Client: What surface of the target does this binder cover?

Consultant: A patch of helix and neighbouring loops on an MPN domain-containing protein, with hydrophobic side chains bordered by charged ones. The 65-residue minibinder meets it with two helices and their connecting loop. All structures and binding effects discussed here are computed predictions, not measurements.

Client: These are the sequences.

Target: MRIRRLAFEAIQAHGAEGYPNEICGIMLGPLGQGERAVTEVRRARNIIVERSRDRYEIDPLDQIRIQREADAAGLDIVGYYHSHPDHPARASVFDTERAWAGYVYVIVSVENGKPVDANAFVAEKDGGPFHPDALEIT

Starting binder: SELAKFLRSARNILELIRRGIDGPDPDVTEEYIQRIFDTLEKEAIKLNPGFVEPYKRVLAEWKAQ

Backbone model:
Amino acid sequence: MRIRRLAFEAIQAHGAEGYPNEICGIMLGPLGQGERAVTEVRRARNIIVERSRDRYEIDPLDQIRIQREADAAGLDIVGYYHSHPDHPARASVFDTERAWAGYVYVIVSVENGKPVDANAFVAEKDGGPFHPDALEIT
Amino acid sequence: SELAKFLRSARNILELIRRGIDGPDPDVTEEYIQRIFDTLEKEAIKLNPGFVEPYKRVLAEWKAQ
């Protein structure tokens, strides 16, 4: 996948601001890209943020709003991101089981309030398995 | 098609609700869930009133799970 630097920095800022809670959001990009290209991101509410530091669930109302914003801007939903406070940027079993095929997933590790690592993954099918996808910041 | 795109989005959103219901989160109330159903219907009407009936079929199928 490719992500614009400002979009990636927005993910990092979101992860830092939300520490020590898991945060999540949606990645947007131009229609019809042969490679996953992310130009913009949108923050979403983690509906589980007060319950678990190792789980996330995007608020369905934010999903609806962001899809509407993407449609109005001529963009598509390319994928999803979330943070791992004080844990590696590796997909957990829960992350993998919740993945949809056709999207890219970015995990940002935020250690002691600071973003320190990020990795991208794609699901072979709904529910995984996840495969690493190269994360290129442009 | 626009209909297929909308229905894919609706199915994904309904799956998010299912995950919330099965989880321990008390913020996923019946009122909250009903608000999401109503918001999706309003979105269908706004895009194309002809999307309402296919959406209601998807919702009925989801509820039957």
């Amino acid at each position: 996948m490719r992500i614009r630097r400002l979009a990636f920095e927005a993910i990092q800022a979101h992860g830092a601001e939300g520490y020590p809670n898991e945060i999540c959001g949606i990645m947007l990009g131009p229609l019809g890209q042969g490679e996953r290209a992310v130009t913009e991101v949108r923050r979403a509410r983690n509906i589980i943020v007060e319950r678990s530091r190792d789980r996330y669930e995007i608020d369905p109302l934010d999903q609806i709003r962001i899809q509407r914003e993407a449609d109005a801007a001529g963009l598509d939903i390319v994928g999803y991101y979330h943070s791992h406070p004080d844990h590696p940027a590796r997909a957990s079993v829960f992350d993998t089981e919740r993945a949809w095929a056709g999207y890219v997933y970015v995990i940002v590790s935020v250690e002691n309030g600071k973003p320190v690592d990020a990795n991208a993954f794609v699901a072979e099918k709904d529910g995984g398995p996840f495969h690493p996808d190269a994360l290129e910041i442009t | 098609s626009e209909l297929a795109k909308f229905l894919r989005s609706a199915r994904n959103i309904l799956e998010l609700i299912r995950r919330g219901i099965d989880g321990p989160d008390p913020d996923v109330t019946e009122e909250y869930i009903q608000r999401i159903f109503d918001t999706l219907e309003k979105e269908a009407i706004k895009l194309n009133p002809g999307f309402v009936e296919p959406y209601k079929r998807v919702l009925a199928e989801w509820k039957a799970q």

Each candidate makes substitutions in the template, meaning the best design so far. What does I36V do, in the binder's second helix?

Consultant: It is expected to help, and it enters the template. Valine rests against the target's P60 and L61 just as isoleucine does, while binder L16 gains contact with target E57. Trimming a carbon may let the helices settle more comfortably, though the contacts at position 36 show no difference.

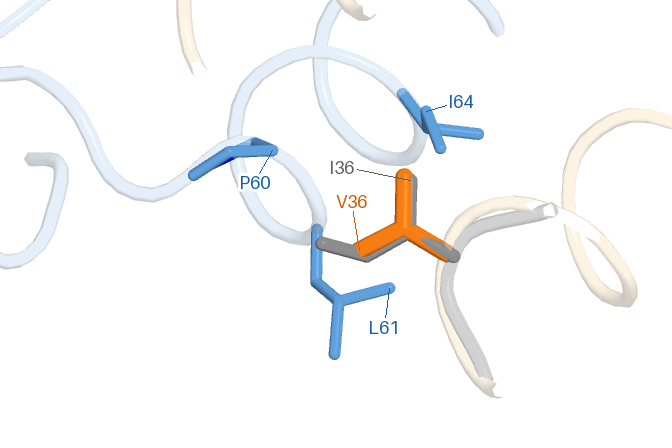
Binder substitution I36V beside target P60, L61 and I64, with the old side chain gray, the new one orange and target residues blue. Throughout, dashed lines are the polar contacts of just the one model drawn; the text counts only contacts that most of the models share.

Client: How about R19K+E43D, one on each helix?

Consultant: The pair is expected to hurt, so the template stays. Binder K19 still touches target R98, but lacks arginine's salt bridge to target E57 and hydrogen bond to the R98 backbone. Binder D43 keeps the salt bridge to target R68 but loses contact with I64. Both charges are conserved, which suggests that reach and shape matter, though neither substitution can be singled out.

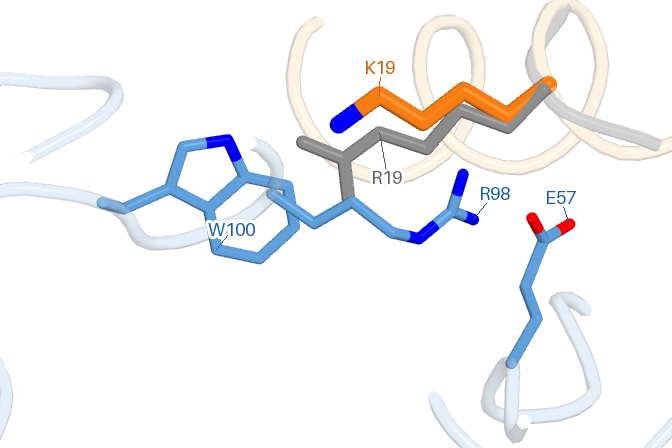
Binder substitution R19K with target E57, R98 and W100.

Client: And L16D+R19I, both in the first helix?

Consultant: That is expected to hurt badly, and is set aside. In the template, binder L16 lies against the target's E57, P60, Q63 and W100, with binder R19 making polar bonds nearby. The candidate has no reliable predicted placement. Burying a charge and removing arginine's bonds are both plausible costs.

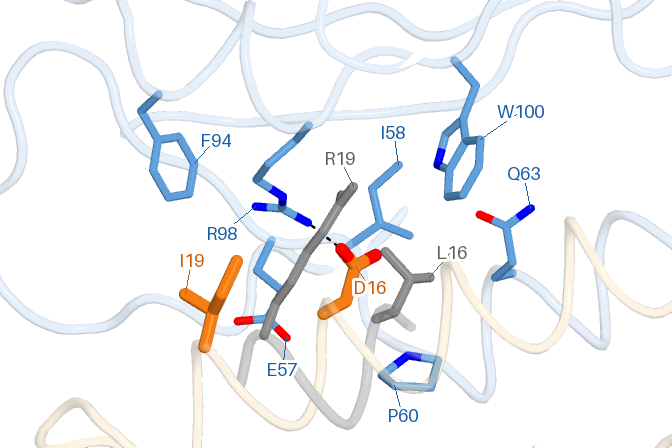
Binder substitutions L16D+R19I with target residues including E57, P60, Q63, R98 and W100.

Client: What happens with I13H, also in the first helix?

Consultant: It too is expected to hurt greatly, so isoleucine stays. Binder I13 sits against target Q63 and I64, whereas with histidine the binding arrangement becomes uncertain. A broad, polar ring probably fits poorly so close to the target helix.

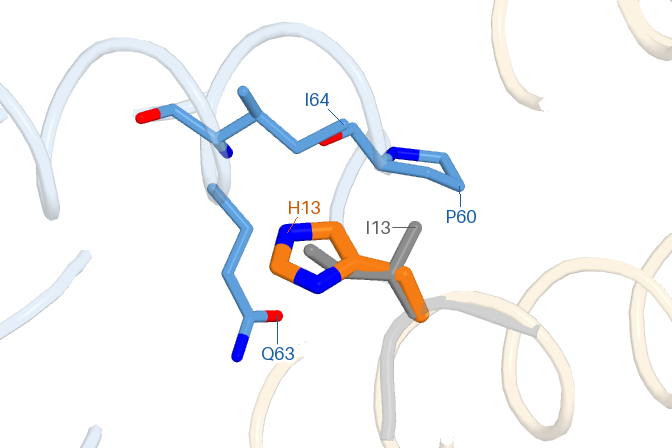
Binder substitution I13H with target P60, Q63 and I64.

Client: K46E reverses a charge in the second helix. Does that matter?

Consultant: Predicted binding is essentially unchanged, and the template keeps lysine. Binder K46 lies near the similarly positive target R68, and glutamate turns that pairing into a salt bridge. Perhaps water screens this spot enough that the attraction adds little.

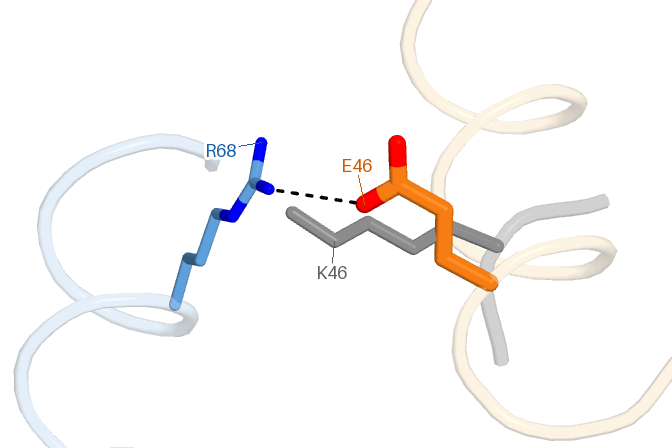
Binder substitution K46E with target R68.

Client: What about I13M?

Consultant: Methionine is expected to hurt and is not kept. It touches target P60 as well as Q63 and I64, but binder L16 loses its own contact with Q63. The longer, flexible chain may crowd its neighbour, so an added contact need not be a net gain.

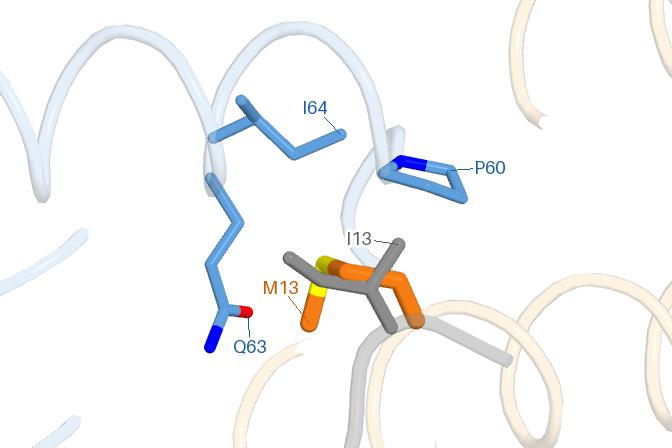
Binder substitution I13M beside target P60, Q63 and I64.

Client: How does E15P fare, within the first helix?

Consultant: It is expected to hurt severely, and glutamate remains. Binder E15 lies against target W100 and hydrogen-bonds to it; the proline candidate cannot be placed with confidence. Proline cannot make that side-chain bond, and because it lacks a backbone amide hydrogen, it may also distort the helix.

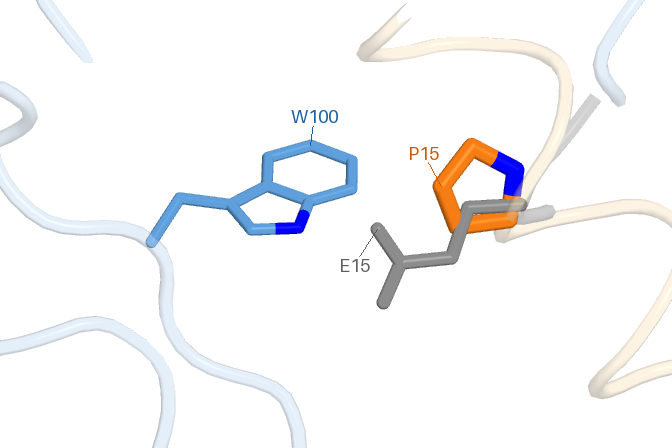
Binder substitution E15P with target W100.

Client: And R19S by itself?

Consultant: That is expected to hurt, so arginine stays. Serine hydrogen-bonds to target R98, but gives up the packing against E57 and R98 and the salt bridge to E57. Arginine's long reach seems worth the cost of bringing a positive charge near R98.

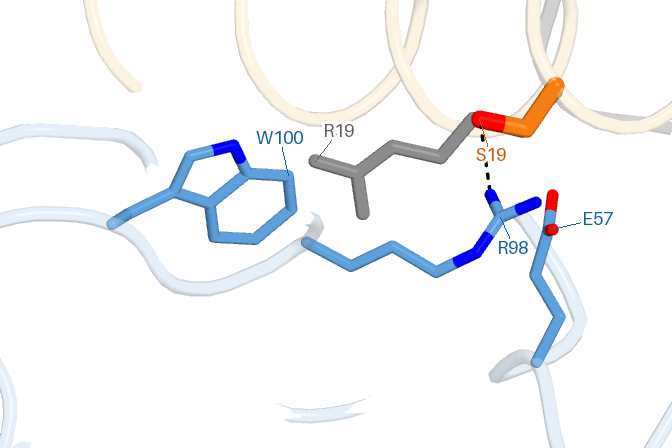
Binder substitution R19S with target E57, R98 and W100.

Client: Back in the second helix, what does V36M do?

Consultant: It is expected to hurt, leaving valine in place. Methionine adds target I64 to the contacts with P60 and L61, and binder N12 gains a hydrogen bond to target Y103. However, binder L16 leaves target E57, and binder D27 loses its salt bridge to target R45. Extra bulk here may shift the rest of the interface, consistent with valine also outranking isoleucine.

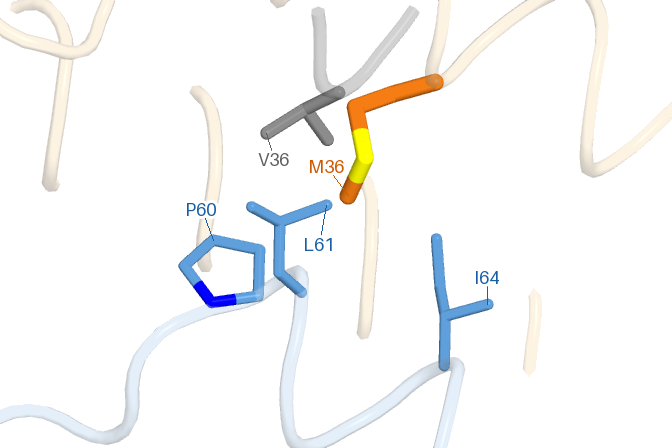
Binder substitution V36M with target P60, L61 and I64.

Client: What is the prediction for E43K, further along that helix?

Consultant: This reversal is expected to hurt and is dropped. Binder E43 touches target I64 and forms a salt bridge with R68, while lysine only grazes the target's Q67, R68 and D71. Offering a positive group to an arginine probably explains the weaker engagement.

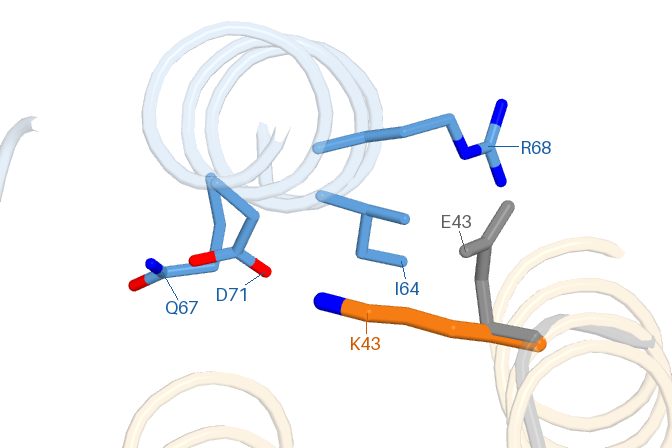
Binder substitution E43K with target I64, Q67, R68 and D71.

Client: And P24Y, in the binder's connecting loop?

Consultant: Tyrosine is expected to help, and this candidate becomes the template. Proline only brushes target E50, and tyrosine finds no consistent partner on the target, although binder Y32 gains packing against target I47. The contacts at position 24 do not explain the result; a change in loop shape is one possibility.

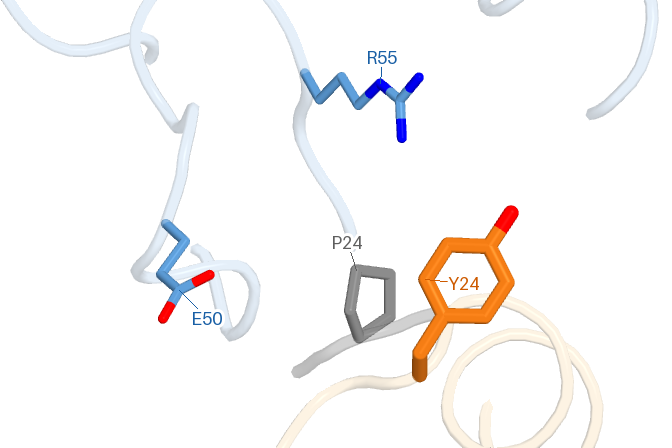
Binder substitution P24Y with target E50 and R55.

Client: How does L16H compare with that template?

Consultant: It is expected to hurt a great deal, so leucine is retained. Binder L16 nestles among target P60, Q63 and W100, and histidine leaves no dependable model of the complex. The site appears to want a nonpolar side chain, which also fits the earlier candidate containing L16D.

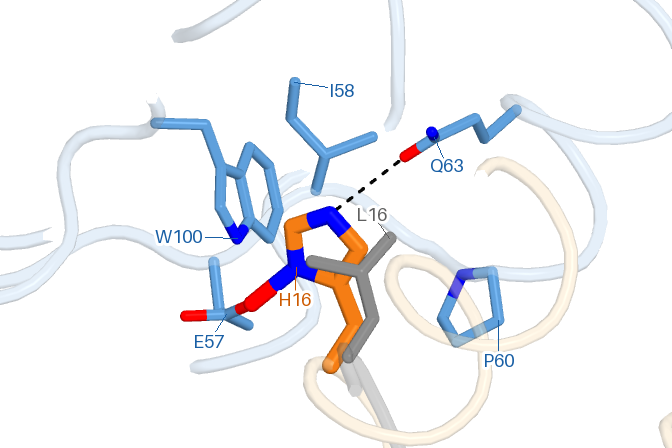
Binder substitution L16H with target E57, I58, P60, Q63 and W100.

Client: What about K5I+L40W, in the first and second helices respectively?

Consultant: Together they are expected to hurt sharply, and neither is kept. In the template, binder K5 forms salt bridges with target D71 and D76, and binder L40 leans on target I64. Where the candidate would sit is unclear. Isoleucine cannot pair with those acids and tryptophan may be too large, but their effects cannot be separated.

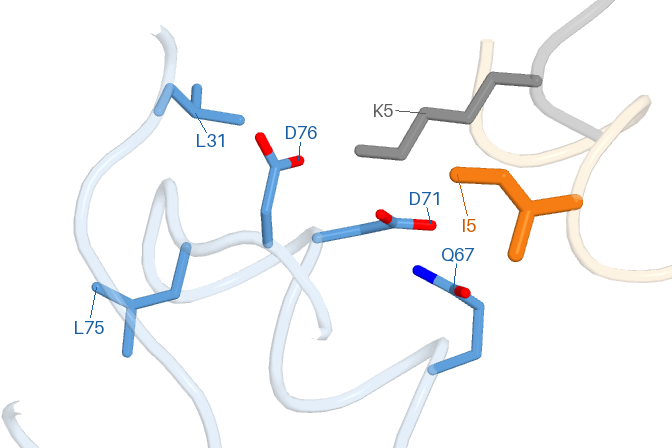
Binder substitution K5I, laid onto the template's pose, with target L31, Q67, D71, L75 and D76.

Client: What does I13T do?

Consultant: Threonine is expected to help, and it joins the template. It touches target P60 and I64, where isoleucine touches Q63 and I64. Binder R8 also gains a hydrogen bond to the backbone of target A101, and binder L16 reaches target I58. Taken with histidine and methionine, this suggests a tight space, where a smaller branched side chain lets the helix seat better.

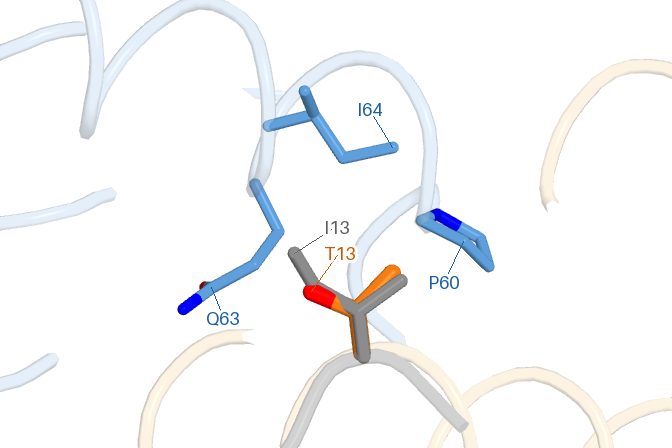
Binder substitution I13T with target P60, Q63 and I64.

Client: And Y32F+K46R, both in the second helix?

Consultant: This pair is expected to help, and both are carried forward. Without the hydroxyl, binder F32 loses tyrosine's hydrogen bonds to target D59 and the L61 backbone, but lies against I47 as well as P60 and L61. Binder R46 now packs against target R68 despite their like charges. A nonpolar ring may suit that hydrophobic patch, and arginines can stack, but either substitution could be responsible.

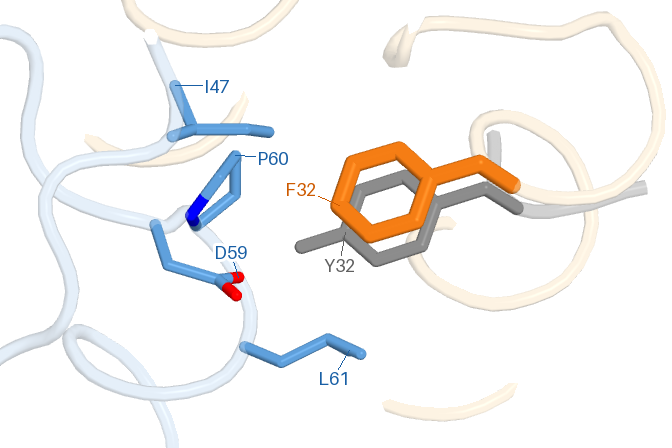
Binder substitution Y32F with target I47, D59, P60 and L61.

Client: How about D25V, in the loop?

Consultant: It is expected to help and goes into the template. Aspartate hardly meets the target's I47 and I48, whereas valine settles against I47. A nonpolar side chain is probably a better neighbour for isoleucine than a charge that prefers water.

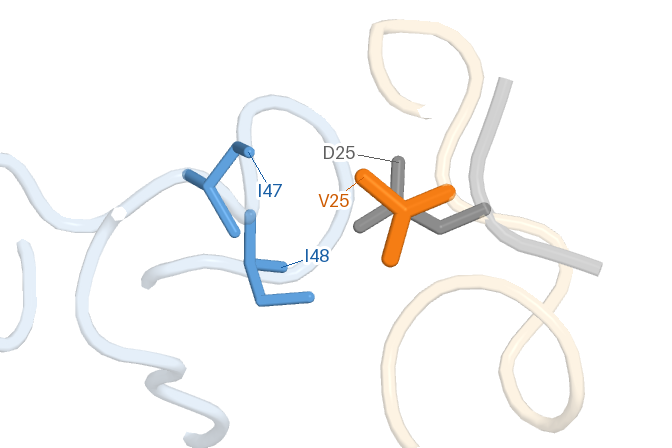
Binder substitution D25V with target I47 and I48.

Client: Which design is best overall?

Consultant: The one carrying I13T+P24Y+D25V+Y32F+I36V+K46R. Its predicted binding is far better than the starting design's, and its interface is modelled with confidence.

Its sequence: SELAKFLRSARNTLELIRRGIDGYVPDVTEEFIQRVFDTLEKEAIRLNPGFVEPYKRVLAEWKAQ

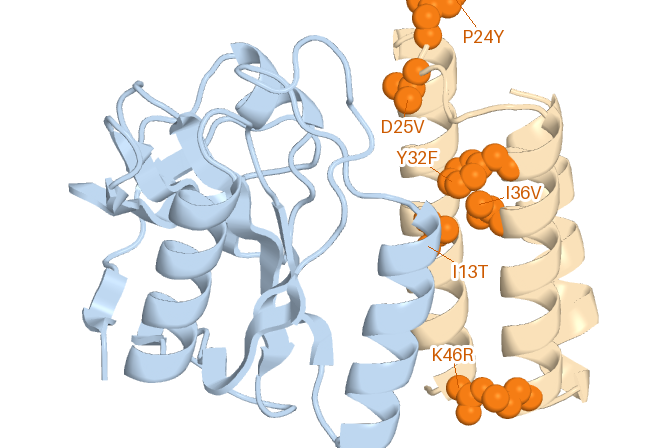
The whole final complex, with the target pale blue, the binder pale orange and side chains that differ from the start as orange spheres.

Client: So what does this target want from a binder?

Consultant: The predictions favor compact side chains around the target's P60, L61 and I64: threonine at binder position 13 and valine at 36, alongside binder I17, F32 and L40. They favor leucine at 16, between target P60 and W100, and a nonpolar valine at 25 against target I47. Tyrosine at 24 is preferred for unclear reasons, and binder F32 and R46 are supported only as a pair.

Around that core, they favor polar side chains long enough to reach their partners: binder E15 for target W100, binder R19 for target E57 and the R98 backbone, and binder E43 for target R68. Binder K5 pairs with target D71 and D76, though its separate worth is unknown.

They disfavor histidine or methionine at binder position 13, methionine at 36, polar replacements at 16, proline at 15, serine at 19 and lysine at 43. An extra contact or salt bridge does not by itself improve predicted binding, so each substitution is best judged by how the whole interface fits.